# Sequence changes in a nanobody designed against S-adenosylmethionine decarboxylase proenzyme

The target, S-adenosylmethionine decarboxylase proenzyme: MKSLGRHIIAEFYDCNKEILDNVEAIEKSMKEAAYETGATLVNSSFHRFLPYGVSGVVVISESHLTIHTWPEYGYAAVDLFTCGDDVDPWKAFSYLKKILKSQRVHVVEHLRGKYDEIGIPENSPHKMEV

The starting nanobody, numbered sequentially: QLQLVETGGGLVKPGGSLRLSCVVSGFSVESNIMAWVRQAPGKELEWVSSIIAIIDQTYYEDSVKGRFTISTDNAKNTLYLQMSSLKPEDTAVYYCARAASAGSDYPFEIYHWGQGTQVTVSS

This is the structural model for those sequences.
């Protein structure tokens, strides 16, 4: 099945609470996670909330990576939408799992822009060369 | 070309063991949600177990916890299911699959699956 992109939505449970409340650590970790996918960073924005929590986004040339943390529960909501065959979103989640020290992860992958739903012929992107 | 090829099924007595193998080509078992599903005669597909090897996460349906072990050999791009303490109710065709989700609370969807291997548990 072919699609324009892959969107992985992840629940990171049992994370380190201090890391989840540290906006500088979260920003650094998210940018590095984006780098691990092989993508090029375009822009980012991160906000610290009171009394707890961080929300942020990293824009990459092929899409984006987002996070929102609940340090009080040791929980982070992370998603990554990627386009392109040379970008491996699982490397971002592997990196983040290590840094956040998450012990349990739940994931859902969605294929976004399925070719048959948007009218792209199955073999068009693969018949490009002359 | 995407291919998932299951082997290792057979006839086994109750309490016995089997190891199922699934050789995958066309995508990486390490960097995808991989699963075993089964279909007993006259029944619908039932999820058995999932693994996301790159993040070191495994999941099991309640009736197989403690009896089945899912694993991968990433160098051989192969998924395994080690089954022990087999029961007649484990009789089914077992399929190797690439799945859209893993975790107890999420809907299950299969992107790709193999031809299956028959497991029969009988006296």
């Amino acid at each position: 099945m072919k699609s324009l992109g892959r969107h992985i939505i992840a629940e990171f449970y049992d994370c380190n609470k201090e890391i989840l409340d540290n906006v500088e650590a979260i920003e650094k970790s998210m940018k590095e996670a984006a780098y691990e996918t092989g993508a090029t960073l375009v822009n980012s924005s991160f906000h610290r909330f009171l009394p707890y929590g961080v929300s942020g986004v990293v824009v990459i040339s092929e899409s984006h990576l987002t996070i929102h943390t609940w340090p009080e529960y040791g929980y982070a909501a992370v998603d990554l939408f990627t386009c392109g065959d040379d970008v491996d979103p699982w490397k971002a989640f592997s990196y983040l799992k290590k840094i956040l020290k998450s012990q349990r992860v739940h994931v859902v992958e969605h294929l976004r822009g399925k070719y048959d739903e948007i009218g792209i012929p199955e073999n068009s992107p693969h018949k490009m060369e002359v | 070309q995407l291919q998932l090829v299951e082997t290792g099924g057979g006839l086994v007595k109750p309490g016995g063991s089997l190891r199922l193998s699934c050789v995958v080509s066309g995508f990486s078992v390490e960097s995808n949600i991989m699963a075993w599903v089964r279909q007993a005669p006259g029944k619908e597909l039932e999820w058995v177990s999932s693994i996301i090897a790159i993040i070191d996460q495994t999941y099991y349906e309640d009736s197989v916890k403690g009896r089945f072990t899912i694993s991968t050999d990433n160098a051989k791009n192969t998924l395994y299911l080690q089954m022990s303490s087999l029961k007649p109710e484990d009789t089914a065709v077992y399929y190797c699959a690439r799945a859209a989700s893993a975790g107890s609370d999420y809907p299950f969807e299969i992107y790709h699956w193999g031809q299956g291997t028959q497991v029969t548990v009988s006296s």

Nothing was measured in the laboratory: every structure and every effect on binding is a model's prediction.

## 1. I55→Q + R98→S

The double mutation I55→Q + R98→S caused a large predicted loss of affinity. In the starting design, I55 of CDR2 lay against target F93, S94 and V105, while R98 of CDR3 sat near the like charge of target R6. The mutant could not be placed reliably on the target. A polar amide may have suited the partly hydrophobic site poorly, but the effects of the two mutations could not be separated.

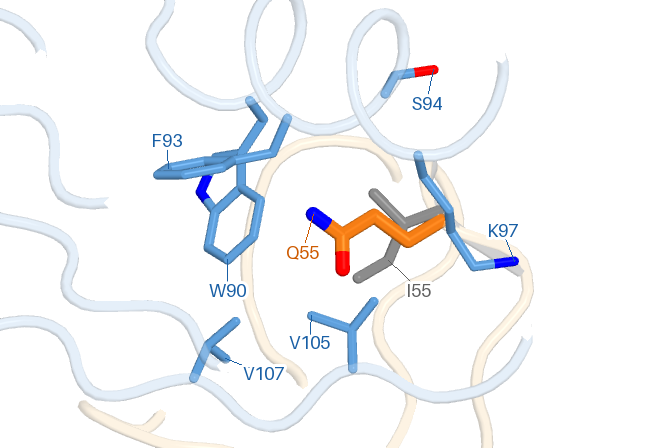
I55→Q laid onto the earlier pose near target F93, S94 and V105, with the old side chain gray, the new one orange and target residues blue. The close-ups each come from a single predicted structure, whose polar contacts are dashed; the text counts only contacts that most of the models share.

## 2. A102→I

Predicted affinity held about steady with A102→I in CDR3. Alanine had made a backbone-to-backbone hydrogen bond with target V107, whereas isoleucine rested against target H106. Binder D105 gained a hydrogen bond to that histidine, but binder Y106 lost its packing and I55 its backbone bond to target K97. These changes may have offset one another, and the starting design remained the current lead.

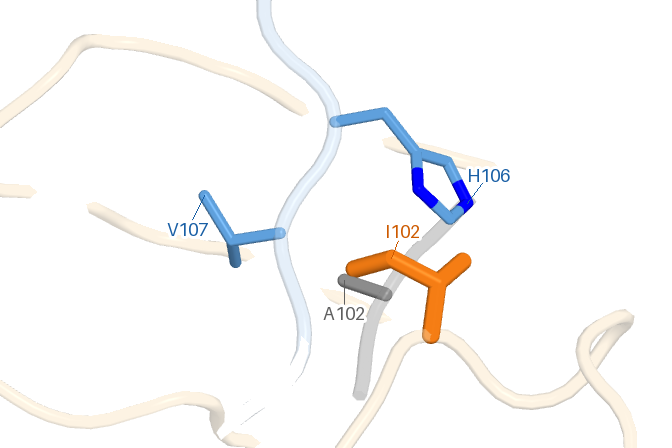
A102→I beside target H106 and V107.

## 3. N32→F

The CDR1 mutant N32→F was predicted to bind more weakly. Asparagine had only grazed target R6, and the phenyl ring packed against it. The added contact did not account for the loss, though a small polar group may be a better neighbor for this arginine.

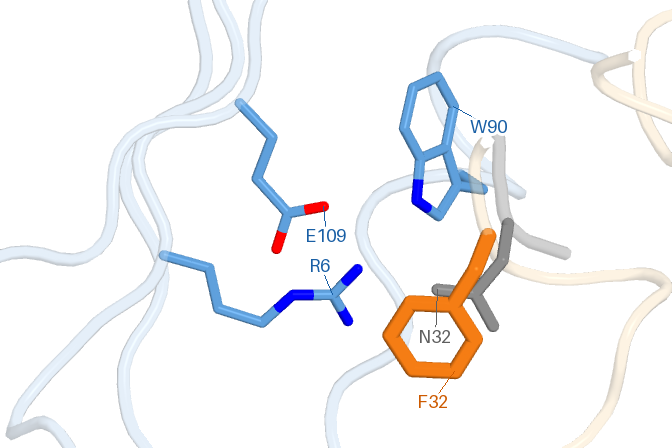
N32→F with target R6, W90 and E109.

## 4. I55→H

Predicted affinity fell with I55→H. Histidine lay against target F93 and K97 but gave up isoleucine's packing with S94 and V105. Nearby, binder I54 and Q57 lost their hydrogen bonds to those same two residues. New bonds formed outside CDR2, yet they apparently did not compensate for a flat, polar ring unsettling this loop.

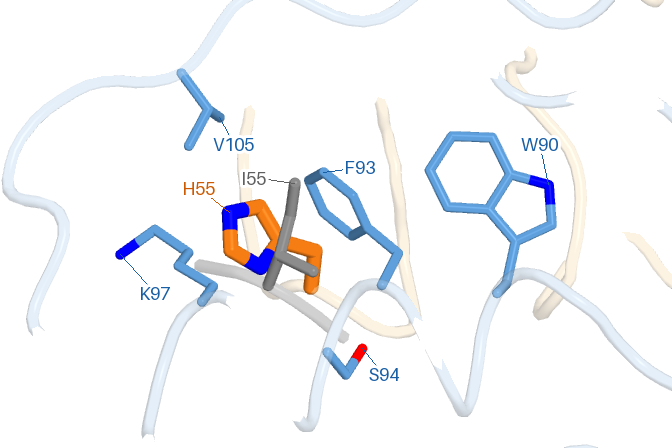
I55→H among target F93, S94, K97 and V105.

## 5. I55→W

The I55→W mutant was predicted to bind far worse. No dependable binding geometry emerged, so its contacts could not be assigned. Since tryptophan is largely hydrophobic, the result suggested that isoleucine's site between the target helix and V105 demanded a particular size and shape as well.

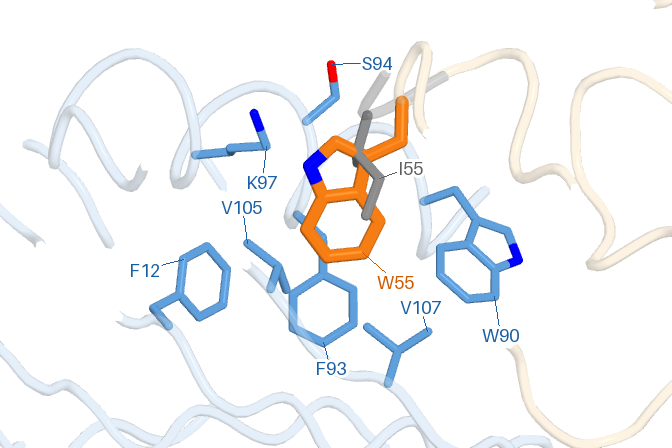
I55→W with target W90, F93, S94, K97 and V105.

## 6. Y111→V

Y111→V in CDR3 left predicted binding essentially unchanged and was not kept. Tyrosine had hydrogen-bonded to the backbone of target E109 and leaned on target L111; the shorter valine made no lasting contact. Binder Y59 gained packing against target H106, so the tyrosine's contribution was probably either small or readily replaced.

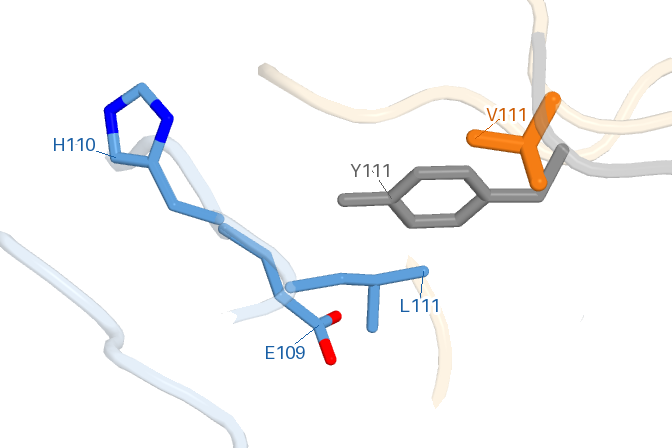
Y111→V near target E109, H110 and L111.

## 7. S31→I

With S31→I in CDR1, the nanobody underperformed the current lead in silico. Isoleucine preserved the backbone hydrogen bond to target W90, added one to R6, and packed against D88 and W90. These richer contacts did not explain the decline, although placing hydrocarbon against the D88 carboxylate may have carried a desolvation cost.

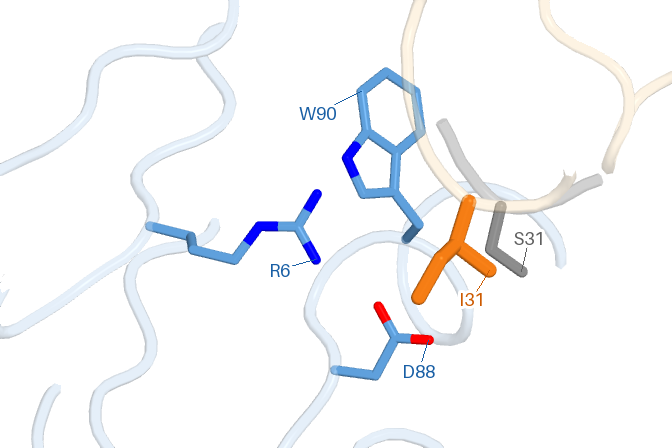
S31→I beside target R6, D88 and W90.

## 8. S31→M + Y59→I

Predicted affinity fell steeply for S31→M + Y59→I. Binder S31 had made its backbone bond to target W90, and Y59 of CDR2 had hydrogen-bonded to the backbone of target V105. Isoleucine has no hydroxyl to offer, and methionine adds bulk. Either could have contributed, but the mutant's placement was too uncertain to interpret.

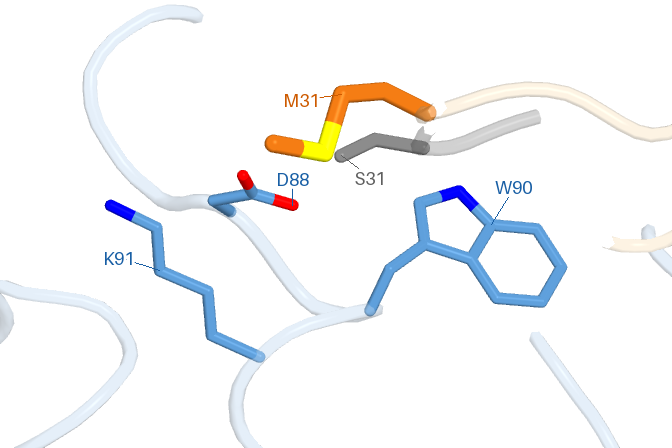
S31→M with target D88, W90 and K91.

## 9. Y111→T

Y111→T brought neither a clear predicted gain nor a loss, and tyrosine was retained. Like valine, threonine failed to maintain the contacts with target E109 and L111, while binder D56 acquired a backbone hydrogen bond to target K97. The position thus seemed to tolerate a short side chain, whether polar or not.

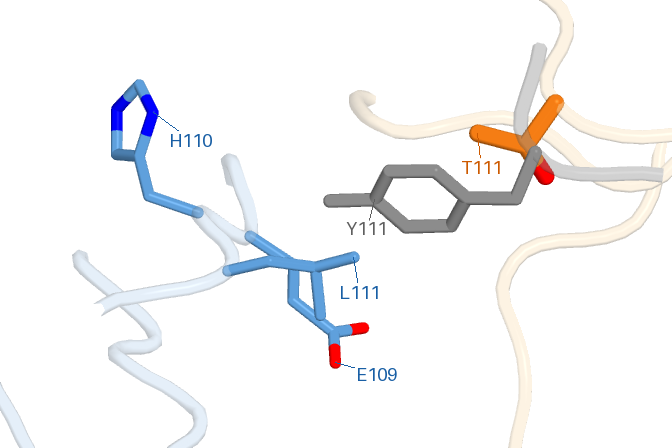
Y111→T near target E109, H110 and L111.

## 10. S104→R + F108→L

The CDR3 mutant S104→R + F108→L was predicted to bind more tightly and became the current lead. Arginine, like serine before it, merely brushed target H106, and neither residue at binder position 108 engaged the target steadily. Elsewhere, binder D56 gained a backbone hydrogen bond to target K97, and binder D105 bonded to target Y13 despite approaching the like charge of E11. The benefit may have arisen indirectly through loop conformation, and could not be assigned to either mutation.

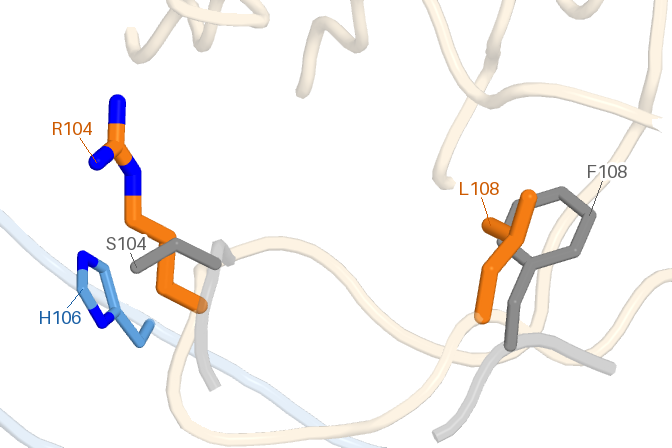
S104→R + F108→L with target H106.

## 11. Y106→I

Y106→I in CDR3 roughly matched the current lead in silico and was not adopted. Tyrosine had hydrogen-bonded to target E11 and lain across E11, H106, V107 and V108, whereas isoleucine had no persistent partner. The nanobody shifted, losing packing on target V107 while its S31 and N32 gained hydrogen bonds to target R6. Closer engagement of CDR1 may have made up the difference.

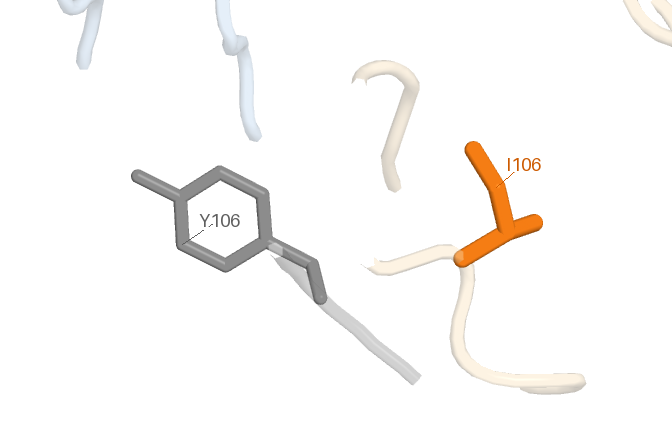
Y106→I with the old binder laid onto the new pose and no target residue close enough to draw.

## 12. S31→W + H112→R

A predicted loss followed S31→W + H112→R. Tryptophan kept the backbone bond to target W90 and added packing against D88 and K91. At CDR3 position 112, neither histidine nor arginine touched the target consistently. The outcome fitted a penalty for bulk at binder position 31, though the pairing left the cause open.

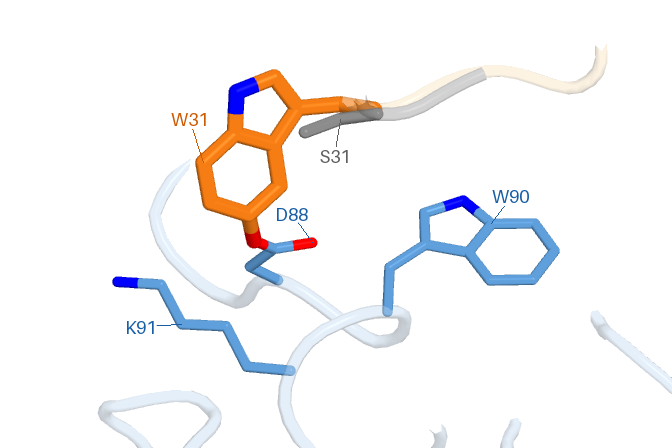
S31→W beside target D88, W90 and K91.

## 13. R98→E

Predicted affinity rose with R98→E, which joined S104→R + F108→L in the current lead. Arginine had only skimmed target V130, and glutamate made no stable contact. Binder S31 and N32 gained hydrogen bonds to target R6, and S31 packed against W90. In exchange, binder I33 lost its packing on target V107, and I54 and I55 lost backbone bonds to the target helix. Because R98 had been near target R6 in the starting design, reversing its charge may have eased that arginine's approach to CDR1.

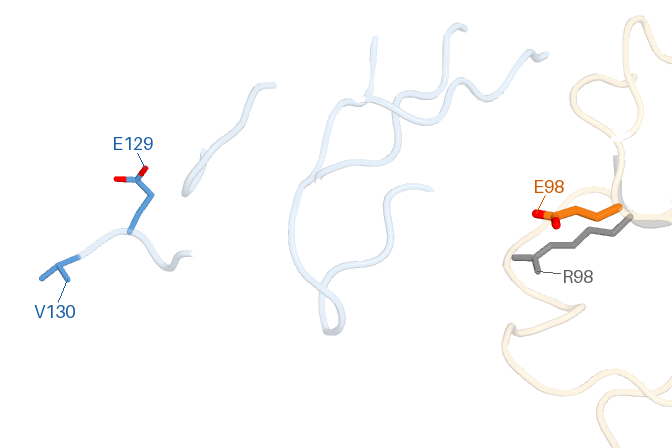
R98→E with target E129 and V130.

## 14. S31→I

On this background, S31→I produced a large predicted loss. Serine now hydrogen-bonded to target D88, besides making backbone bonds to R6 and W90 and packing against W90. The mutant had no trustworthy modelled orientation. Removing the hydroxyl available to D88 may explain why the mutation cost more here than in mutant 7.

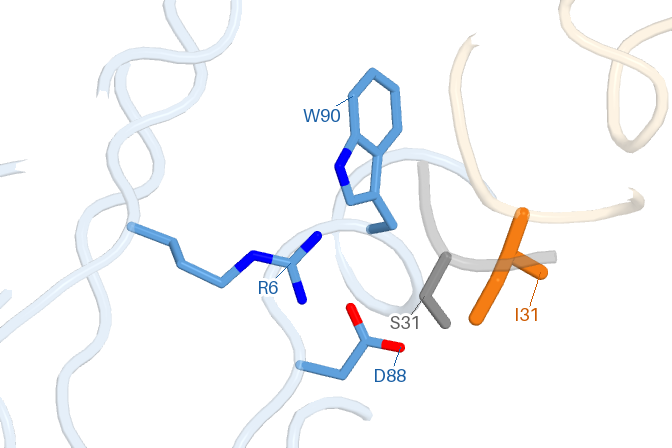
S31→I among target R6, D88 and W90.

## 15. Q57→E + A102→I

Q57→E + A102→I was predicted to bind much more weakly. In CDR2, Q57 had no steady partner in the current lead, and glutamate formed a salt bridge with target K97. Isoleucine, however, lacked alanine's backbone bond to target V107 and made only glancing contact, while binder R104 lost its packing against target H106. A102→I alone had been about neutral, which cast suspicion on the glutamate, but that comparison involved a different background.

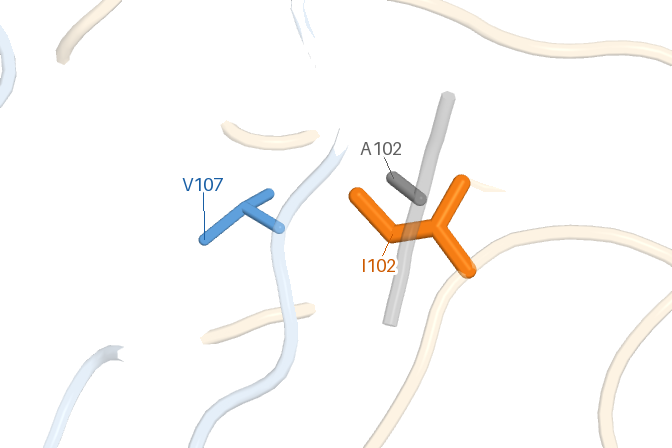
A102→I beside target V107.

## 16. Q57→E + S101→A

The mutant Q57→E + S101→A underperformed by a wide margin in silico. Glutamate again paired with target K97. In CDR3, serine's packing against target V108 dwindled to a light touch with alanine, binder A102 lost its backbone bond to target V107, and binder R104 again lost its packing on H106. In both Q57→E mutants, a new salt bridge apparently failed to offset a looser fit along the target strand, although neither isolated the mutation responsible.

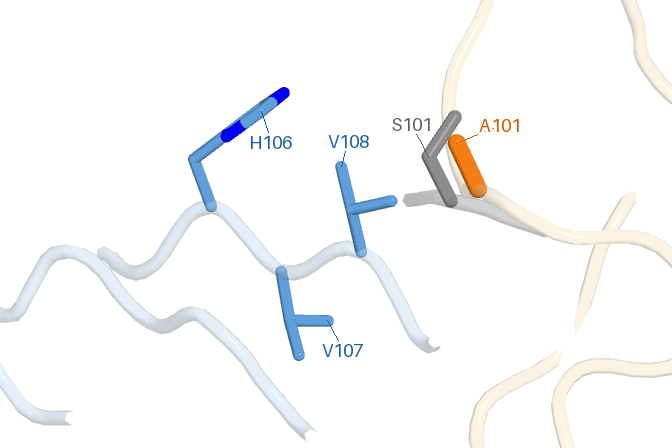
S101→A near target H106, V107 and V108.

## The resulting design and the target's preferences

The best design was mutant 13, carrying R98→E + S104→R + F108→L. It was predicted to bind far better than the starting nanobody, with moderate confidence in the modelled interface.

Its sequence: QLQLVETGGGLVKPGGSLRLSCVVSGFSVESNIMAWVRQAPGKELEWVSSIIAIIDQTYYEDSVKGRFTISTDNAKNTLYLQMSSLKPEDTAVYYCAEAASAGRDYPLEIYHWGQGTQVTVSS

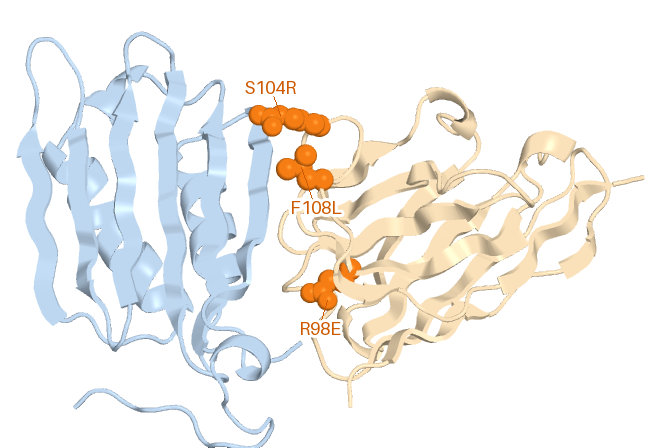
The final complex, with the target pale blue, the binder pale orange and the side chains that differ from the start as orange spheres.

The predictions favored aliphatic packing on the target helix: binder I33, I52 and I54 against W90, and I55 against F93, S94 and K97. Along the target strand, they favored the small CDR3 residues A100, S101 and A102, with backbone hydrogen bonds to E109 and V107 and packing on V108. In CDR1, the small polar S31 and N32 suited the region around target R6 and D88. Glutamate was preferred to arginine at binder position 98, and binder R104, which finally hydrogen-bonded to target H106, was favored together with L108. Binder Y106 and Y111 tolerated the smaller replacements tried.

The predictions argued against bulky hydrophobic residues at binder positions 31 and 32, rings at position 55, and combinations that loosened CDR3 from the target strand, even when they added a salt bridge.